Minibinder edits against a DUF2442 domain-containing protein

The target is a bacterial DUF2442 domain-containing protein, and its sequence is MDTSQNEIVELVQATNVEFEGDMLHVALSDGRRVSLPLDTISWLSWLASATSEQRANWSIEPGGYGVYWEELDDGFEVMHLLNVQPLA
The binder is a 94-residue helical minibinder, and its starting sequence is MSEALEELADEIIDIFKRYMLRGIDPRDVLEEIIEVLENFLEESDDFKEFLEEILEDLREAYDEEEVTRKDTFKIIVKILKKLKKALEEEKKKQ

The site on the target is built mostly from strands. Target S59, E61, G66, V67, Y68 and D73 through E77 lie in strands, E70 and M79 in helices, and L11, P62, G63 and Y65 in loops. Two features matter for a binder. One is a greasy, partly aromatic surface made by L11, P62, Y65, Y68, F76 and M79. The other is a set of acidic side chains: E61, E70, D73, D74 and E77.

The starting binder meets this site with two helices. From helix 1, F16, K17, M20 and L21 cover target L11, P62, Y65, E77 and M79. From helix 4, F73 sits against target G66, G75, F76 and E77, and V77 against E61 and Y68, while L80 touches P62. Around them is a basic rim: R69 pairs with target E77, K70 with D74, K78 with D73 and K84 with E61, while K74 and K81 form hydrogen bonds.

Every structure and every outcome here is computed by a model; nothing has been measured at the bench, and whether any of these designs binds is unknown. Each trial is compared with the incumbent, the best design so far, which at first is the starting design.

Trial 1 makes two edits, L21→Q in helix 1 and R69→Q in helix 4. In the incumbent, L21 packs against target L11, and R69 packs on target E77 and forms a salt bridge with it. The pair is predicted to be neutral, and the incumbent stays. Q21 still reaches L11, and Q69 replaces the salt bridge with a hydrogen bond to E77. Perhaps a polar, uncharged side chain keeps enough of the contact with this glutamate.

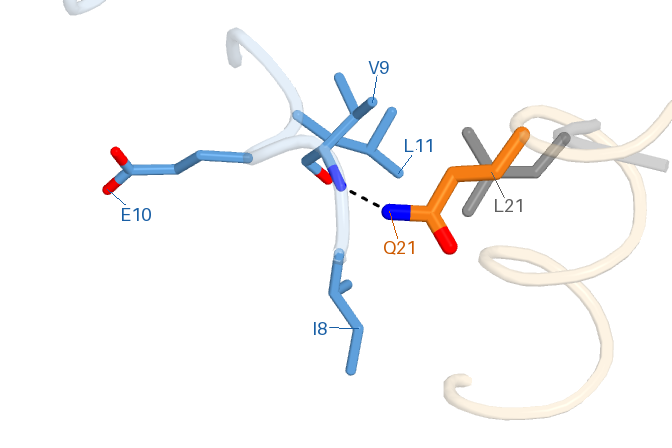
Close-up of binder edit L21→Q beside target I8, V9, E10 and L11, with the old side chain gray, the new one orange and the target's residues blue. Throughout, dashed lines are the polar contacts of just the one model drawn; the text goes by what most predictions agree on, which may be fewer bonds.

Trial 2 makes the edit L21→Q alone, again replacing a leucine that touches only target L11. By the score it is level with the incumbent, which is kept. Q21 keeps its packing on L11 and adds a hydrogen bond to the backbone of target V9. The likely reading is an even trade, with some greasy contact given up for a polar one.

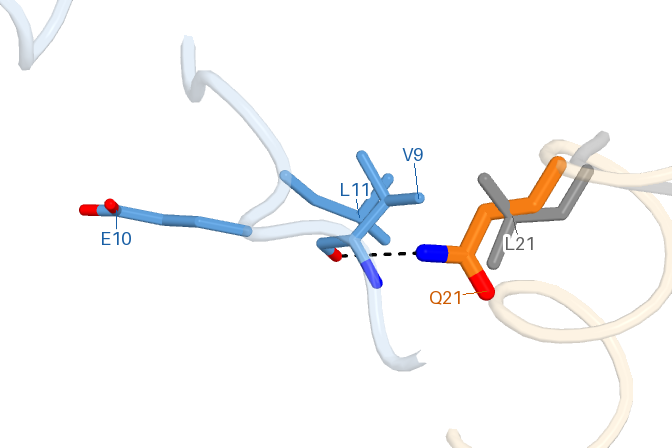
Close-up of binder edit L21→Q beside target V9, E10 and L11.

Trial 3 puts an aromatic ring at the same place, L21→Y, where the leucine packs on target L11. Predicted affinity neither rises nor falls, so the incumbent is unchanged. Y21 packs on L11 just as the leucine does, and the larger side chain picks up no further partner, which may be why its size brings no gain.

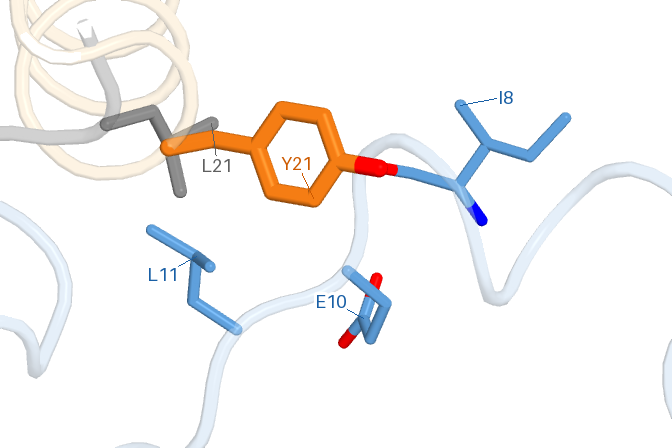
Close-up of binder edit L21→Y beside target I8, E10 and L11.

Trial 4 combines F16→I in helix 1 with R69→M in helix 4. F16 packs on target P62 and Y65; R69 packs on target E77 and pairs with its charge. The double edit is predicted to destabilize the complex, and the incumbent stays. I16 keeps Y65 but loses P62, and M69 has only marginal contact with E77, although K74 gains a salt bridge with target D73. A smaller, non-aromatic side chain and a lost charge pair could each contribute, and this trial can't separate them.

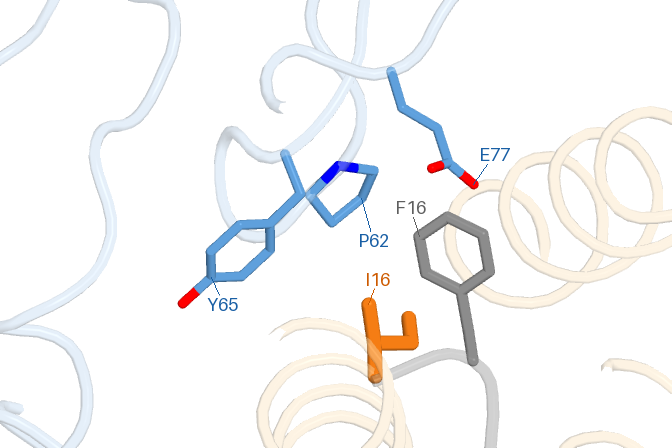
Close-up of binder edit F16→I beside target P62, Y65 and E77.

Trial 5 returns to position 21 with a positive charge, L21→K, in place of the leucine on target L11. The edit is predicted to be neutral, and the incumbent remains. K21 packs on target V9 and L11 and hydrogen-bonds to the backbone of V9, while K81, some distance away, gains a salt bridge with target E61. The extra contacts don't show up in the score; possibly this edge of the site asks little of the side chain.

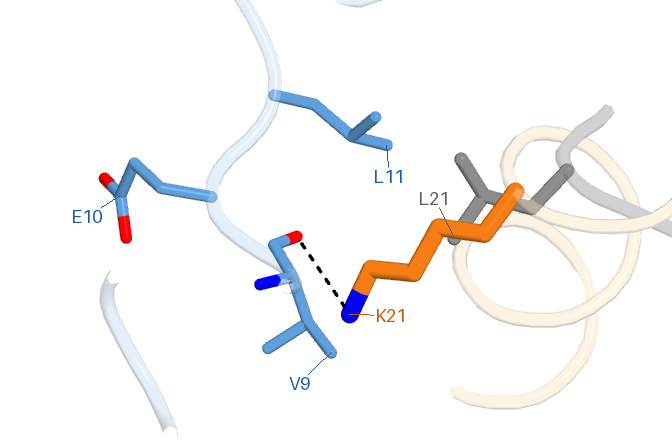
Close-up of binder edit L21→K beside target V9, E10 and L11.

Trial 6 makes the edit K81→L in helix 4. In the incumbent, K81 forms a hydrogen bond to target S59. The new design is superior by the score and becomes the incumbent. L81 packs on target S59, E61 and Y68. Nearby, I13 now reaches P62, F16 reaches E61 and K74 pairs with D73, while R69 loses its packing on E77. A likely reason is that a greasy side chain suits the face of Y68 better than a lysine does.

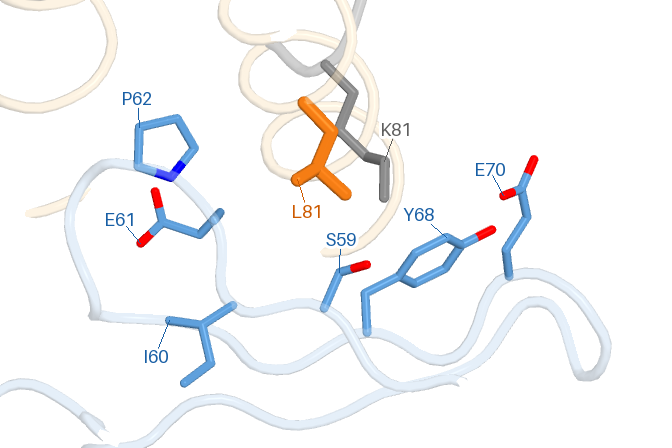
Close-up of binder edit K81→L beside target S59, I60, E61, P62, Y68 and E70.

Trial 7 starts from that design and pairs K17→R in helix 1 with L80→V in helix 4. K17 packs on target L11 and Y65; L80 packs on target E61 and P62. Predicted affinity rises, and the double edit is carried forward as the new incumbent. R17 keeps both of its partners, whereas V80 has little contact left with E61 or P62. F16 shifts from E61 to P62 and E77, R69 packs on E77 again, and K84 leaves P62. Trimming position 80 may give its neighbors room, but neither edit is tested alone, so the credit stays shared.

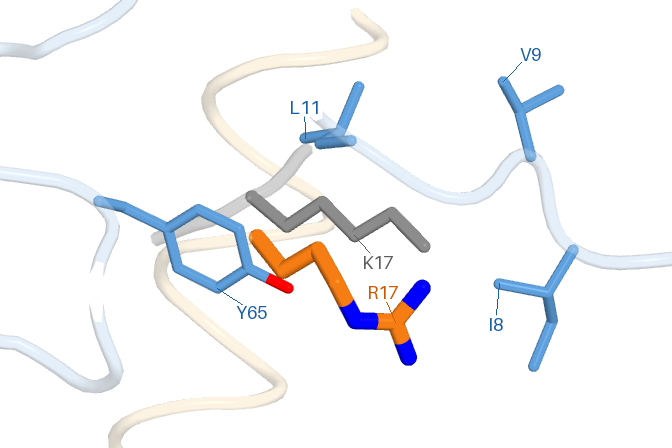
Close-up of binder edit K17→R beside target I8, V9, L11 and Y65.

Trial 8 makes the edit M20→L in helix 1, where the methionine packs on target L11, Y65 and M79. The result is a tie with the incumbent, which stays. L20 touches the same three residues. Both side chains are greasy and similar in size, which probably explains why the swap changes so little.

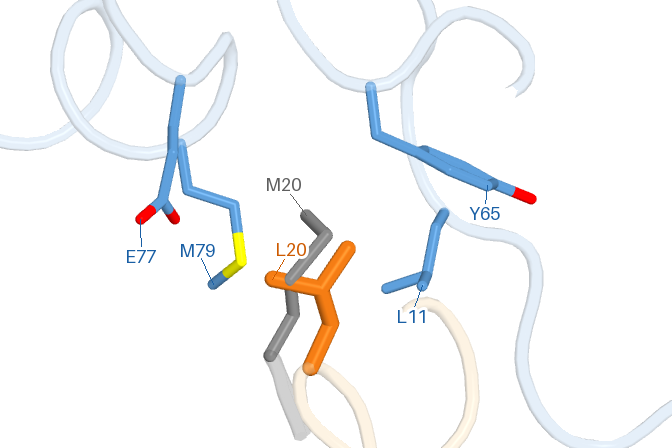
Close-up of binder edit M20→L beside target L11, Y65, E77 and M79.

Trial 9 revisits position 81 with L81→Y. The leucine packs on target E61 and Y68. The tyrosine is inferior by the score, so L81 is retained. Y81 packs on Y68 and E70 but no longer on E61. Around it, K78 loses its packing on Y68 and K85 its salt bridge with E70, while V80 regains P62. The bulkier side chain probably crowds out the neighboring lysines.

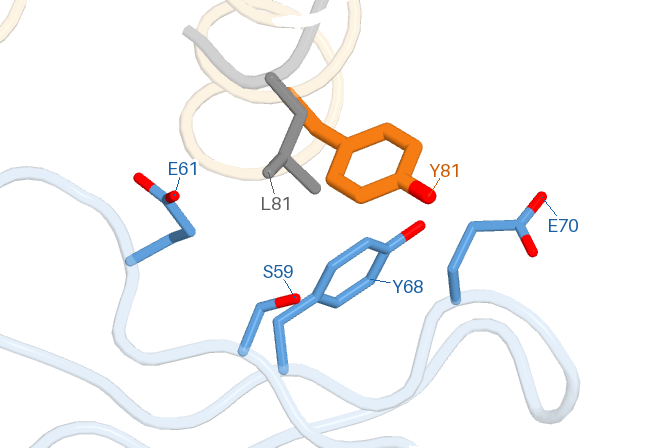
Close-up of binder edit L81→Y beside target S59, E61, Y68 and E70.

Trial 10 makes the edit K84→D near the end of helix 4. K84 packs on target E61 and forms a salt bridge with it. The edit is predicted to be deleterious, and the incumbent stands. D84 packs on target P62 and has no contact with E61. The simplest inference is charge: an attractive pair is replaced by two acids that repel each other.

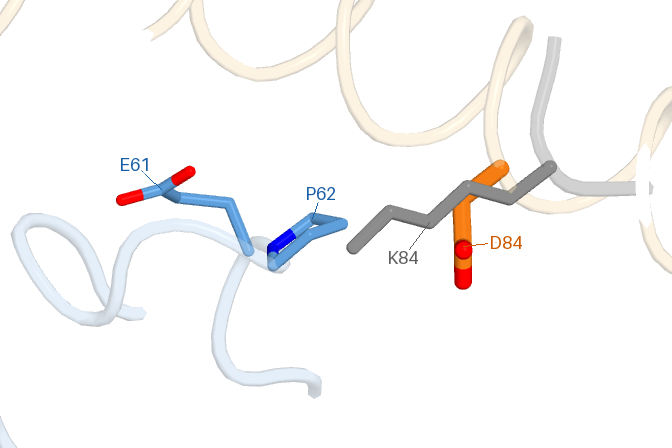
Close-up of binder edit K84→D beside target E61 and P62.

Trial 11 joins I13→A in helix 1 with D25→P in a loop. I13 packs on target P62, G63 and Y65, while D25 has no steady contact with the target. Predicted affinity falls, and the incumbent is kept. A13 holds on to P62 only; V77 also leaves P62, and V80 gains E61. The smaller side chain plausibly leaves part of the loop uncovered, though the proline may do harm of its own inside the binder.

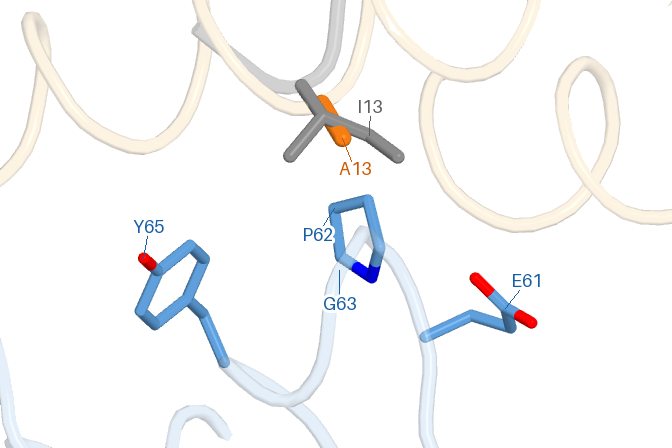
Close-up of binder edit I13→A beside target E61, P62, G63 and Y65.

Trial 12 pairs F16→Y in helix 1 with L51→V in helix 3. F16 packs on target P62, Y65 and E77; L51 has no steady contact with the target. Together they are predicted to be neutral, leaving the incumbent in place. Y16 keeps all three partners and adds a hydrogen bond to E77, but M20 loses its packing on L11, Y65 and M79. Those changes may offset each other, and any effect of L51→V within the binder is hidden.

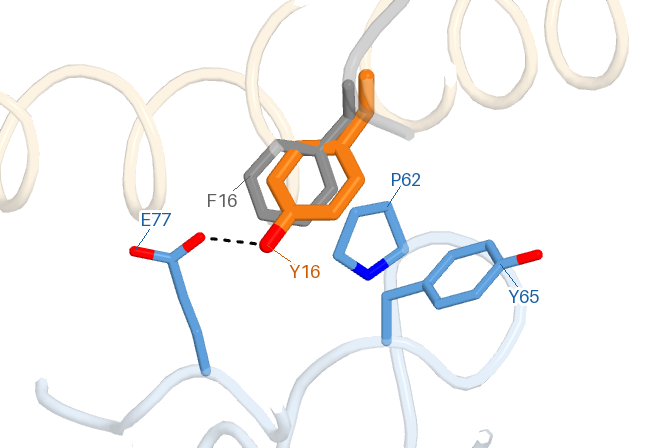
Close-up of binder edit F16→Y beside target P62, Y65 and E77.

Trial 13 makes two edits in helix 4, K78→R and K85→I. K78 packs on target Y68 and pairs with D73; K85 forms a salt bridge with target E70. The score barely separates this design from the incumbent, which stays. R78 keeps the salt bridge with D73 but not the packing on Y68, and I85 has no steady contact. The charge pair with E70 may therefore add little at this edge of the site.

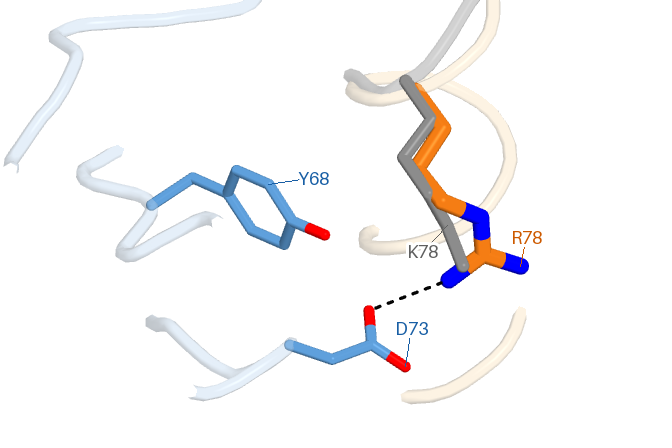
Close-up of binder edit K78→R beside target Y68 and D73.

Trial 14 combines R69→Y and F73→L, both in helix 4. R69 packs on target E77 and forms a salt bridge with it; F73 packs on target P62, G66, G75, F76 and E77. The pair is predicted to destabilize the complex strongly, and the incumbent is untouched. Y69 still packs on E77 and hydrogen-bonds to it, but L73 keeps only F76. Losing the large aromatic side chain looks like the heavier cost, though the two edits are not separated.

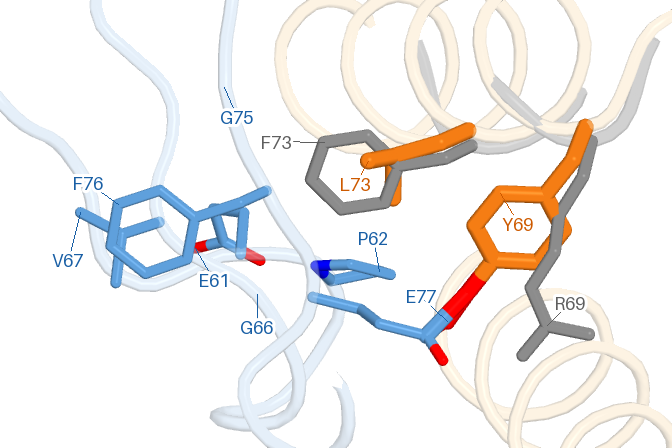
Close-up of binder edits F73→L and R69→Y beside target E61, P62, G66, V67, G75, F76 and E77.

Trial 15 tries F16→Y again, this time with M1→S at the start of the chain. F16 packs on target P62, Y65 and E77, and M1 has no steady contact with the target. This pair is predicted to be beneficial and becomes the incumbent. Y16 keeps its three partners and gains a hydrogen bond to E77, while M20 drops L11, Y65 and M79. These are the same contact changes as in trial 12, so the contacts don't explain why the two trials differ, and F16→Y can't be given the credit alone.

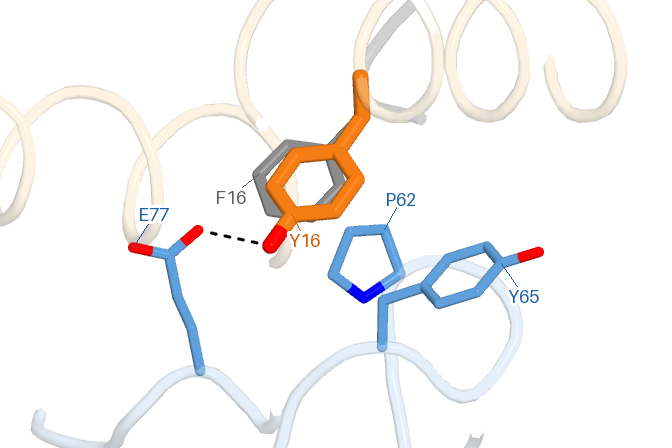
Close-up of binder edit F16→Y beside target P62, Y65 and E77.

Trial 16 makes the edit R59→E in helix 3, at a residue with no steady contact with the target. It is predicted to be neutral, and the incumbent stays. E59 doesn't touch the target either. Even a reversed charge seems to matter little this far from the interface.

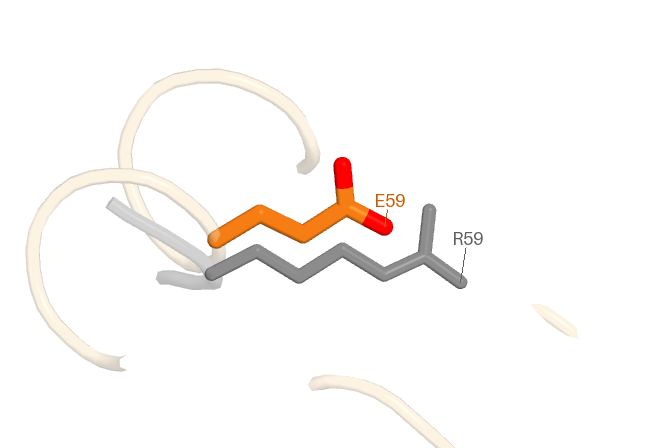
Close-up of binder edit R59→E, with no target residue near enough to be drawn.

Trial 17 pairs D71→E with I76→V, both in helix 4. D71 has no steady contact with the target, and I76 packs on target P62. The new design matches the incumbent by the score and does not replace it. E71 stays clear of the target and V76 still packs on P62. M20 regains Y65 and M79, while Y16 loses its packing on E77 and L21 loses M79. Both edits are conservative, which fits the flat result.

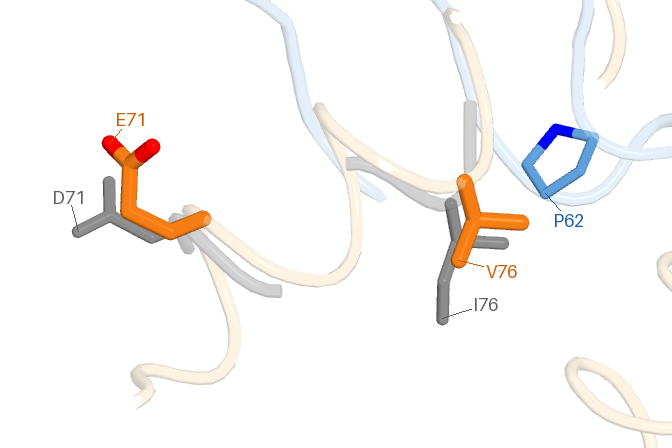
Close-up of binder edits I76→V and D71→E beside target P62.

Trial 18 makes the edit I54→S in helix 3, at a residue with no steady contact with the target. Predicted affinity falls, and the incumbent keeps I54. S54 makes no contact with the target either, so the interface doesn't explain the loss. One possibility is that a small polar residue weakens packing inside the binder itself.

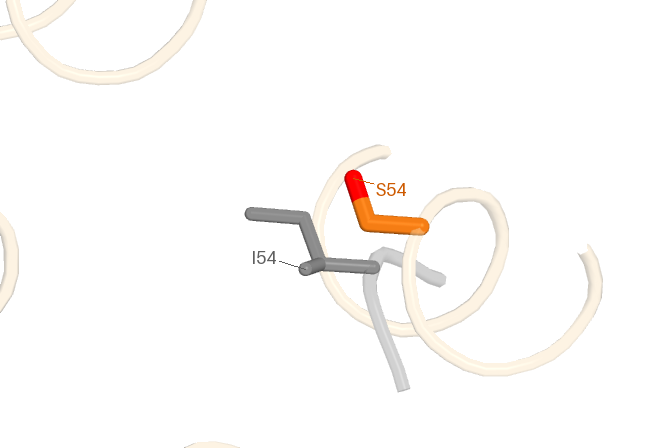
Close-up of binder edit I54→S, with no target residue near enough to be drawn.

Trial 19 pairs E11→S in helix 1 with K78→R in helix 4. E11 has no steady contact with the target; K78 packs on target Y68 and forms a salt bridge with D73. The outcome is neutral, and the incumbent stays. R78 keeps both of the lysine's contacts, while K74 loses its salt bridge with D73. Lysine and arginine carry the same charge, which probably makes them interchangeable here.

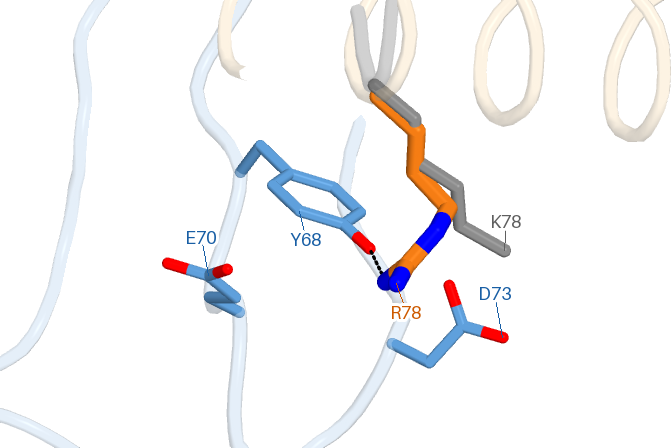
Close-up of binder edit K78→R beside target Y68, E70 and D73.

The overall best is the design from trial 15, which carries M1→S, F16→Y, K17→R, L80→V and K81→L. It is predicted to be far superior to the starting design, and its modelled interface is a confident one. Its sequence is SSEALEELADEIIDIYRRYMLRGIDPRDVLEEIIEVLENFLEESDDFKEFLEEILEDLREAYDEEEVTRKDTFKIIVKIVLKLKKALEEEKKKQ

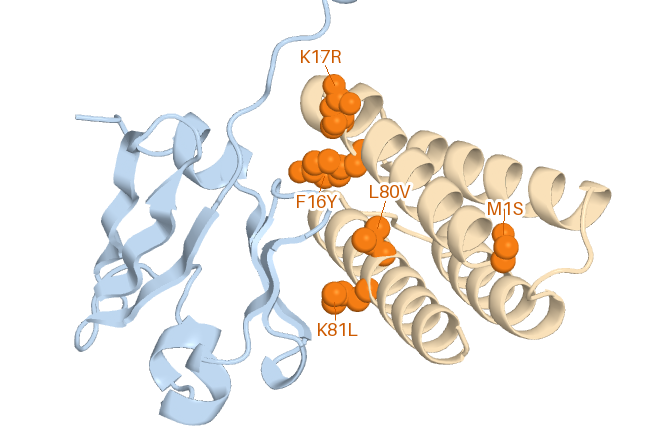
The whole final complex, with the target pale blue, the binder pale orange and the side chains that differ from the start shown as orange spheres.

What the predictions favor on this target is a greasy center with a basic rim. In the center, position 73 holds a phenylalanine against target P62, G66, G75, F76 and E77, and the one trial that shrinks it, alongside an edit at R69, is by far the worst. Position 16 favors a large aromatic residue over P62 and Y65: tyrosine is at least as good as phenylalanine in both pairs tried, while isoleucine appears only in a losing pair. Position 81 favors leucine against E61 and Y68, over both lysine and tyrosine. Position 13 probably wants more bulk than alanine, with the doubt that a loop edit came with it.

On the rim, position 84 needs a positive charge facing target E61, and an acid there is best avoided. Position 78 accepts lysine or arginine near D73. At position 69, arginine pairs with E77; glutamine is tolerated in one pair, whereas methionine and tyrosine occur only in losing pairs. K70 and K74, beside D74 and D73, are never edited, so their worth is untested.

Some positions are forgiving. Position 21 takes leucine, glutamine, tyrosine or lysine near target L11, and position 20 takes methionine or leucine. Residues away from the target still deserve care, as I54→S shows: the predictions favor leaving a greasy residue there, even though it never touches the target.